# Nanobody substitutions against a nuclear transport factor 2 family protein

The target is a nuclear transport factor 2 family protein from Burkholderiales.

Target sequence: MSPKEIVEAWHVTWRTDVAEANKLYLAENVKVLLPGAKAVVGWEAANAHFLRVAAGLNAQTLIMDPAYIVSISEGNKVARRFWLDIESTDGRKCEMFVFNFYIVEDGKIVHFEEHFDTYARAGSTDLSAYRKDHDPKAWIIH

Starting nanobody, numbered sequentially along the chain: QVQLQESGGGLVQAGGSLRLSCAASGSISSTAIVGWYRQAPGKQREFVAISFRKITIYAGSVKGRFTISRDNAKNTVYLQMNSLEPEDTAVYYCNVLQKNTQYWGQGTQVTVSA

The predicted pose of the binder on its target:
């Protein structure tokens, strides 16, 4: 599988089985870099991290519109832009673009770097006023 | 909004081939993630094949034997299954993800005899 295919396989599998996605596609030495947090290093810590993330979200609202997904790769490096439209189990809602950067080695993700608007993610900004004139179709790249 | 109906399942001998079809009652977006999953008796539903834009992904157990394709003009998703093995025996489900919604078919039985 190509680097882009490995990255997409992790995301697809994650939607139905987080532990299986991590088992299949994360390297033992994986590093996960998130905005505003310490790096998560090693497979056990990364697996625990993604399980915590999934437990804090309403699974029904994790289904992202794939029309927003764009992936670009060069060699073993992958950049993936996508849209999150999520609700936490405590009822907080967030909509934002997410930009991830990955490095793939030997069919496994060794570097998982995620970037998003931390202010929006914290739930401090109501984006509905900014979105009333938003044309979501303008963000779809075919 | 979208209803999916699988067809083309049946009984086949090991080494044989089948082509599954999944007809959609509504439009399948060109950006939709389409796929096939299967569930054997007493097992969890498992991923078989996915198509998304220019990317195709196969489970390791079916890679090189199965081919997913789609015809957007006919709103139909296909799974060509070659070199079938008894371990491929399962109910096969079509799946479409678009506009934040997953759609599942009712499934079609595939039985591979030794």
């Amino acid at each position: 599988m190509s680097p882009k295919e490995i990255v997409e396989a992790w995301h697809v599998t994650w939607r139905t089985d987080v532990a299986e996605a991590n088992k299949l596609y994360l390297a033992e030495n994986v590093k996960v870099l998130l905005p505003g947090a310490k790096a998560v290093v090693g497979w056990e810590a990364a697996n625990a991290h993604f399980l915590r993330v999934a437990a804090g979200l309403n699974a029904q609202t994790l289904i992202m519109d794939p029309a927003y997904i764009v992936s670009i790769s060069e060699g073993n490096k992958v950049a993936r832009r996508f849209w999150l439209d999520i609700e936490s189990t405590d009822g907080r809602k967030c909509e934002m673009f997410v930009f991830n950067f990955y490095i793939v080695e030997d069919g496994k993700i060794v570097h998982f770097e995620e970037h998003f608007d931390t202010y929006a993610r914290a739930g401090s900004t109501d984006l509905s006023a900014y979105r009333k004139d938003h044309d979501p179709k303008a963000w779809i790249i075919h | 909004q979208v209803q999916l109906q699988e067809s083309g399942g049946g009984l086949v001998q090991a080494g044989g081939s089948l082509r599954l079809s999944c007809a959609a009652s509504g439009s399948i977006s060109s950006t939709a993630i389409v796929g096939w999953y299967r569930q054997a008796p007493g097992k969890q539903r498992e991923f078989v094949a996915i198509s998304f834009r220019k990317i195709t992904i196969y489970a390791g157990s079916v890679k090189g034997r199965f081919t997913i394709s789609r015809d957007n003009a006919k709103n139909t998703v296909y799974l060509q299954m070659n070199s079938l093995e008894p371990e491929d025996t399962a109910v096969y489900y079509c799946n479409v993800l678009q506009k934040n919604t997953q759609y599942w078919g009712q499934g079609t039985q595939v039985t591979v005899s030794a």

All complexes are computed models, and all binding outcomes are predictions drawn from them rather than measurements.

## Ile33 to Val and Thr56 to Ser

In a word, the prediction for Ile33 to Val with Thr56 to Ser is worse. In the starting nanobody, which serves as the template, Ile33 (CDR1) packs against target Pro66, while Thr56 (CDR2) only grazes target Glu5. Each substitution removes a methyl group. The variant has no reliable pose, and the pair cannot show which change is responsible.

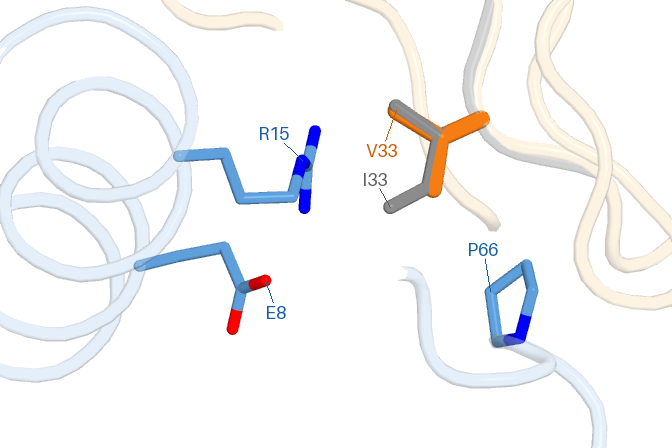
Ile33 to Val, overlaid on the template's pose, with the old side chain gray, the new one orange, and target Glu8, Arg15 and Pro66 blue. Here and below, any dashes link polar atoms that lie close in one sampled model; only those that persist from model to model count as bonds in the text.

## Ile33 to Asn

Ile33 to Asn, placed in the template, seems unfavorable to predicted binding. The model cannot dock this variant with confidence. A polar amide is presumably a poor partner for the nonpolar ring of target Pro66.

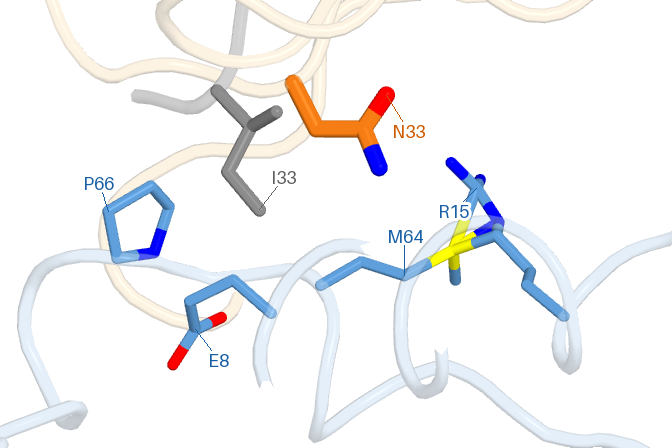
Ile33 to Asn, with target Glu8, Arg15, Met64 and Pro66.

## Leu97 to Met

After Leu97 to Met, the binder is expected to bind about as before. Leu97 (CDR3) rests against target Arg15 and Pro66. The flexible Met keeps Arg15 but exchanges Pro66 for the target's loop residues Ile63 and Met64, apparently an even trade. The template retains Leu.

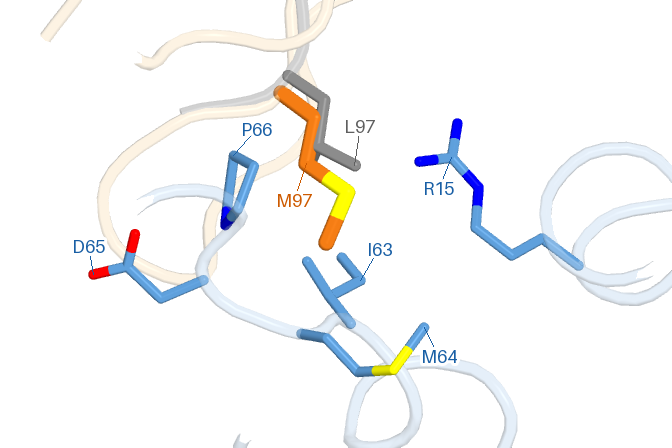
Leu97 to Met, with target Arg15 and Ile63 through Pro66.

## Ile57 to Leu

For Ile57 to Leu, the one-word prediction is worse. Ile57 (CDR2) sits against Ala9 on a target helix, whereas the Leu variant yields no dependable pose. The isomers differ in where they branch, so shape probably matters here.

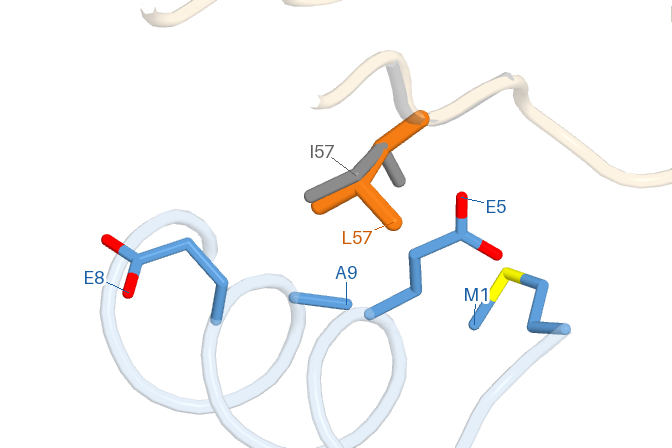
Ile57 to Leu, overlaid on the template's pose, with target Met1, Glu5, Glu8 and Ala9.

## Ile33 to Val alone

Ile33 to Val on its own appears unfavorable to modeled binding. The pose is again uncertain, so the Thr56 substitution is not needed to explain the earlier decline. Together with Asn, this suggests that packing against target Pro66 needs both the reach and the nonpolar character of Ile.

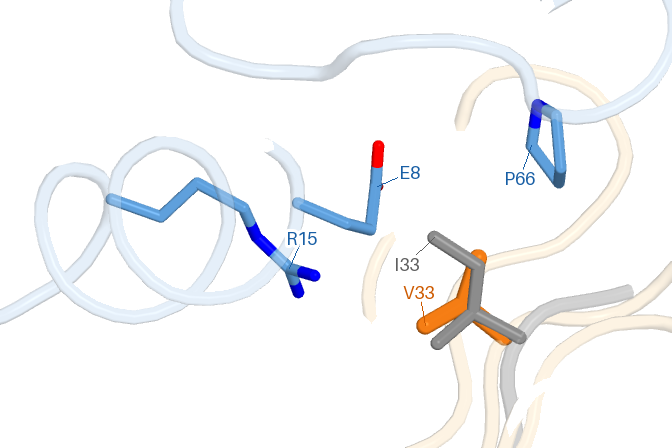
Ile33 to Val, with target Glu8, Arg15 and Pro66.

## Arg53 to Gln

After Arg53 to Gln, the binder is predicted to bind more loosely. Arg53 (CDR2) hydrogen-bonds to the target backbone at Ala67 and Ile69, but the Gln variant cannot be placed reliably. Gln can also donate hydrogen bonds, yet it is shorter and uncharged and may not span the gap.

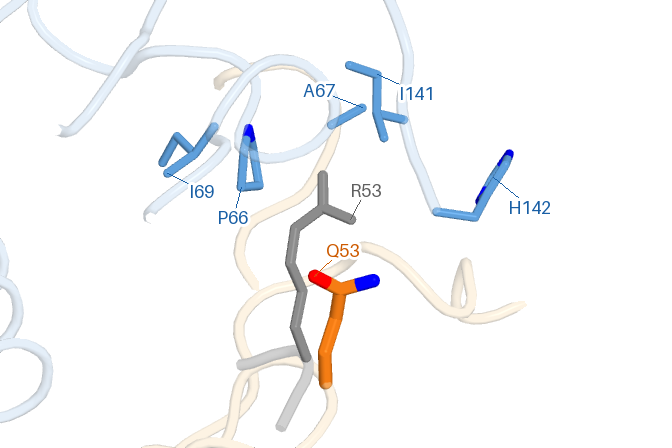
Arg53 to Gln, overlaid on the template's pose, with target Pro66, Ala67, Ile69, Ile141 and His142.

## Arg53 to Gly

The prediction for Arg53 to Gly can be summed up as worse. No convincing pose emerges. Gly has no side chain to offer the target backbone at Ala67 and Ile69, and it may also make CDR2 more flexible.

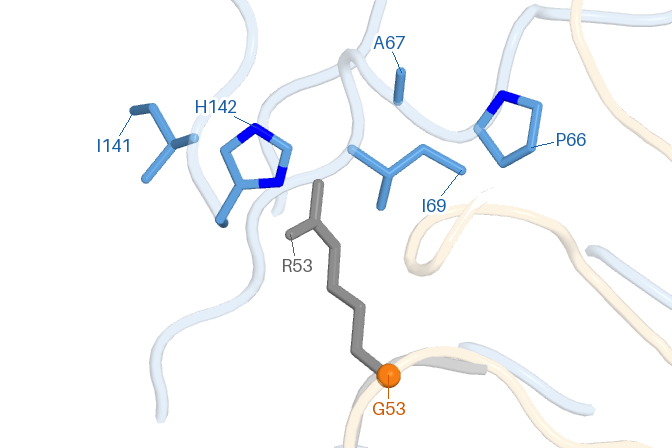
Arg53 to Gly, overlaid on the template's pose, with target Pro66, Ala67, Ile69, Ile141 and His142.

## Ile50 to Ala and Phe52 to Thr

Ile50 to Ala with Phe52 to Thr seems unfavorable to predicted binding. In the template's CDR2, Ile50 meets target Val12, and Phe52 lies against target Glu8, Pro66 and Ile69. The variant's placement is uncertain. Lost nonpolar bulk is a plausible cause, although the two effects cannot be separated.

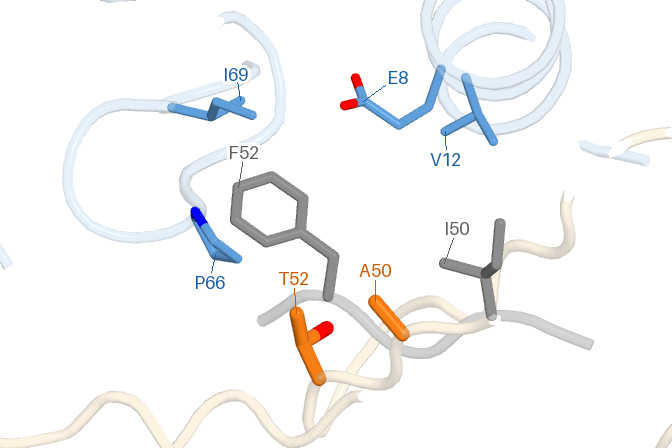
Ile50 to Ala and Phe52 to Thr, with target Glu8, Val12, Pro66 and Ile69.

## Asn100 to Ser

After Asn100 to Ser, the binder is expected to bind more tightly. Asn100 (CDR3) leans on target Ile63 and Asp65, whereas Ser hydrogen-bonds to the backbone of Asp65. The small hydroxyl side chain may fit closer to this target loop. The variant becomes the template.

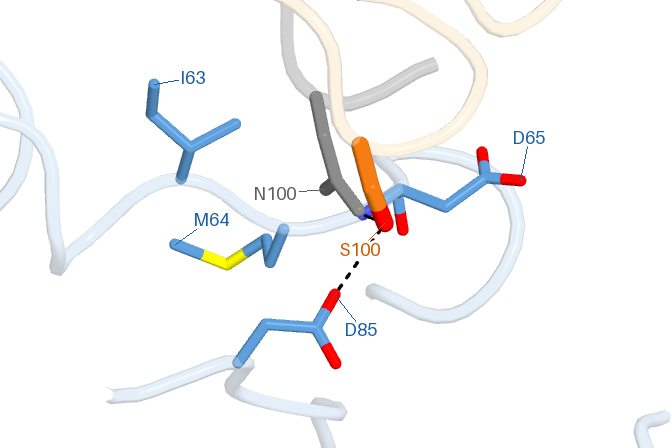
Asn100 to Ser, with target Ile63, Met64, Asp65 and Asp85.

## Ser100 to Leu

In brief, the prediction for Ser100 to Leu is far worse. The model no longer settles on a trustworthy pose. The Leu side chain cannot hydrogen-bond to target Asp65, and its nonpolar bulk probably fits poorly beside that acidic residue. Ser stays.

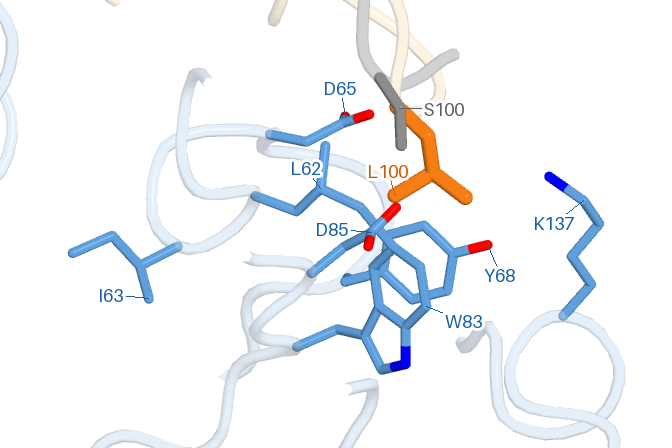
Ser100 to Leu, with nearby target residues including Ile63, Asp65, Tyr68 and Trp83.

## Leu97 to Ile

Leu97 to Ile, introduced into the template, appears favorable to computed binding. Leu97 here touches target Arg15, Ile63 and Pro66, while Ile keeps only Arg15 and Pro66. These contacts do not explain the gain. Ile97 is carried forward.

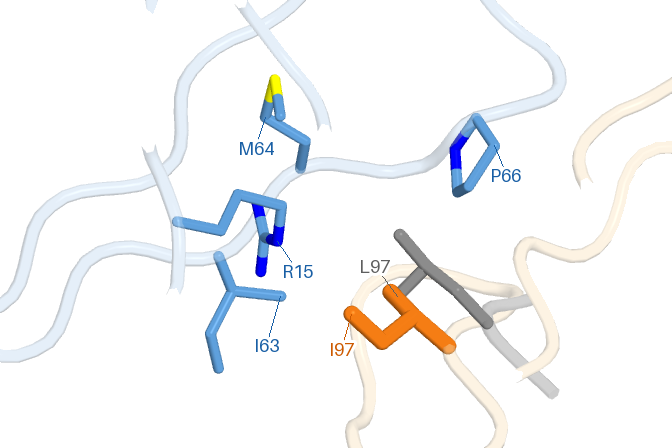
Leu97 to Ile, with target Arg15, Ile63, Met64 and Pro66.

## Ile57 to Val

After Ile57 to Val, the binder is predicted to bind more tightly. Val preserves the contact with target Ala9, and the binder's framework residue Phe47 now packs against target Thr16, Asp17 and Glu20. Unlike Leu, Val keeps the beta branch of Ile, and its smaller size may let the framework approach the target. Val57 joins the template.

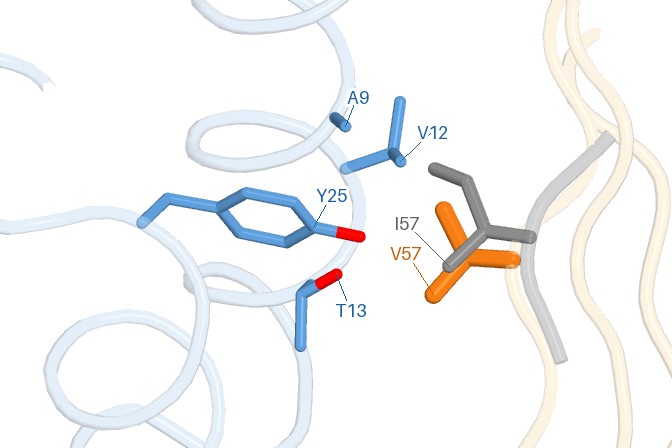
Ile57 to Val, with target Ala9, Val12, Thr13 and Tyr25.

## Thr31 to His and Lys54 to Thr

In a word, the prediction for Thr31 to His with Lys54 to Thr is better. His31 (CDR1) rests on target Ala67, as Thr31 does. In CDR2, Lys54 only brushes target Glu5, whereas Thr54 hydrogen-bonds to it. The new bond and the larger ring could each contribute, but neither substitution is tested alone. Both enter the template.

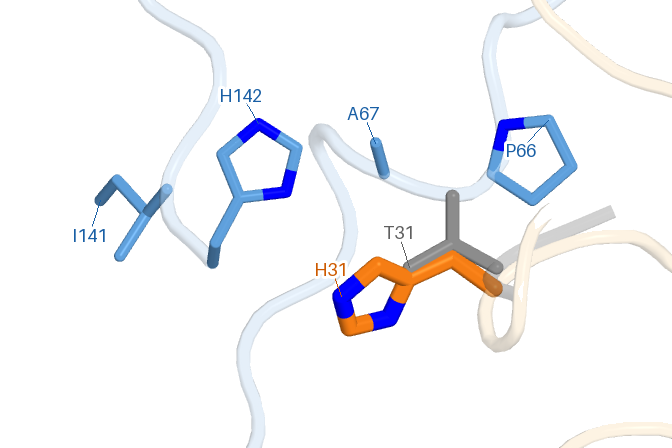
Thr31 to His, with target Pro66, Ala67, Ile141 and His142.

## Ile97 to Leu

Restoring Leu in place of Ile97 seems inconsequential for predicted binding. Ile97 now touches only target Pro66, and Leu adds target Ile63 without evident benefit. The earlier advantage of Ile may therefore depend on the surrounding sequence. The template keeps Ile97.

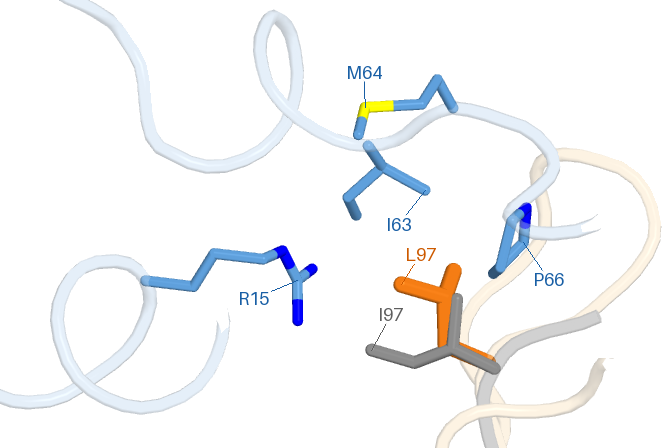
Ile97 to Leu, with target Arg15, Ile63, Met64 and Pro66.

## Phe52 to Leu

After Phe52 to Leu, the binder is expected to bind far more loosely. Phe52 contacts target Glu8, Val12, Pro66 and Ile69, but Leu reaches only Glu8 and Ile69. The pose shifts, and binder Phe47 loses target Thr13, Thr16 and Asp17. The broad aromatic ring probably sets the binder's orientation by bridging separate target segments. Phe is retained.

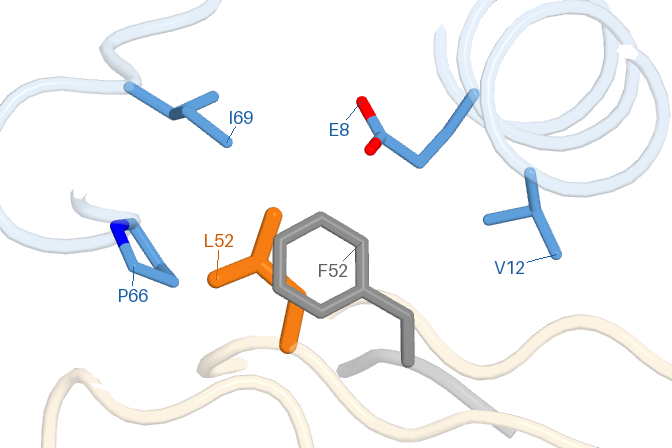
Phe52 to Leu, with target Glu8, Val12, Pro66 and Ile69.

## Arg53 to Tyr

Put simply, the prediction for Arg53 to Tyr is far worse. Arg53 here hydrogen-bonds to the target backbone at Pro66 and Ile69, while Tyr finds no stable contact. Binder His31 loses target Ala67, and binder Phe47 loses target Asp17 and Glu20. New hydrogen bonds, from binder Tyr37 and Gln102 to target Arg15 and from binder Ser100 to target Asp65, do not compensate. As with Gln and Gly, the likely deficit is the long reach of the guanidinium group. Arg is retained.

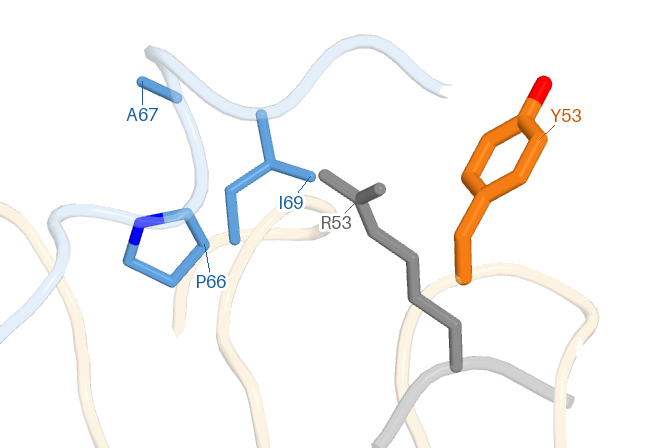
Arg53 to Tyr, with target Pro66, Ala67 and Ile69.

## Final design

The best design carries Thr31 to His, Lys54 to Thr, Ile57 to Val, Leu97 to Ile and Asn100 to Ser. It is predicted to bind far better than the starting nanobody, and its interface is modeled with confidence.

Final sequence: QVQLQESGGGLVQAGGSLRLSCAASGSISSHAIVGWYRQAPGKQREFVAISFRTITVYAGSVKGRFTISRDNAKNTVYLQMNSLEPEDTAVYYCNVIQKSTQYWGQGTQVTVSA

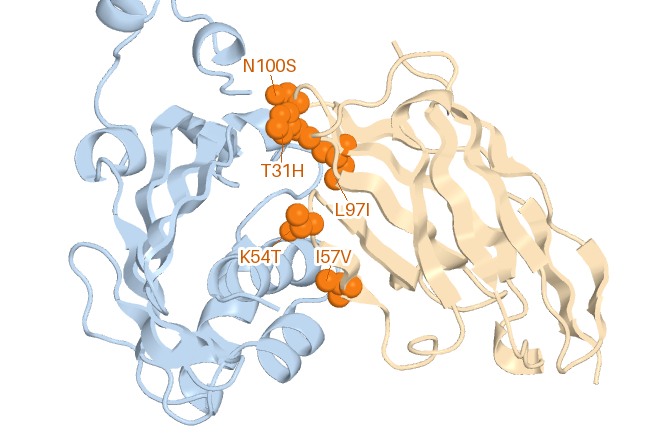
The final complex, with the target pale blue, the binder pale orange, and side chains that differ from the start as orange spheres.

## What the predictions favor

The predictions favor nonpolar packing around target Val12 and Pro66, secured by hydrogen bonds to the target backbone. The binder needs an aromatic Phe52 to bridge these residues, a full-length Ile33 against Pro66, and the long, charged Arg53 to reach the backbone at Pro66 and Ile69. Smaller or more polar replacements at 33 and 52 are disfavored, as are Gln, Gly and Tyr at 53.

Along the target helix bearing Glu5, Ala9 and Val12, binder Ile50 and Ile55 supply packing, and position 57 prefers a compact, beta-branched Val to Ile or Leu. Framework Tyr37 and Phe47 extend the interface around target Thr16. Binder His31 against target Ala67 and binder Thr54 bonded to target Glu5 are supported only as a pair.

In CDR3, position 97 tolerates Ile, Leu or Met. Position 100 favors a small polar Ser, although the final model shows the backbone of binder Lys99 making the hydrogen bond to target Asp65. A bulky nonpolar side chain such as Leu is best avoided at position 100.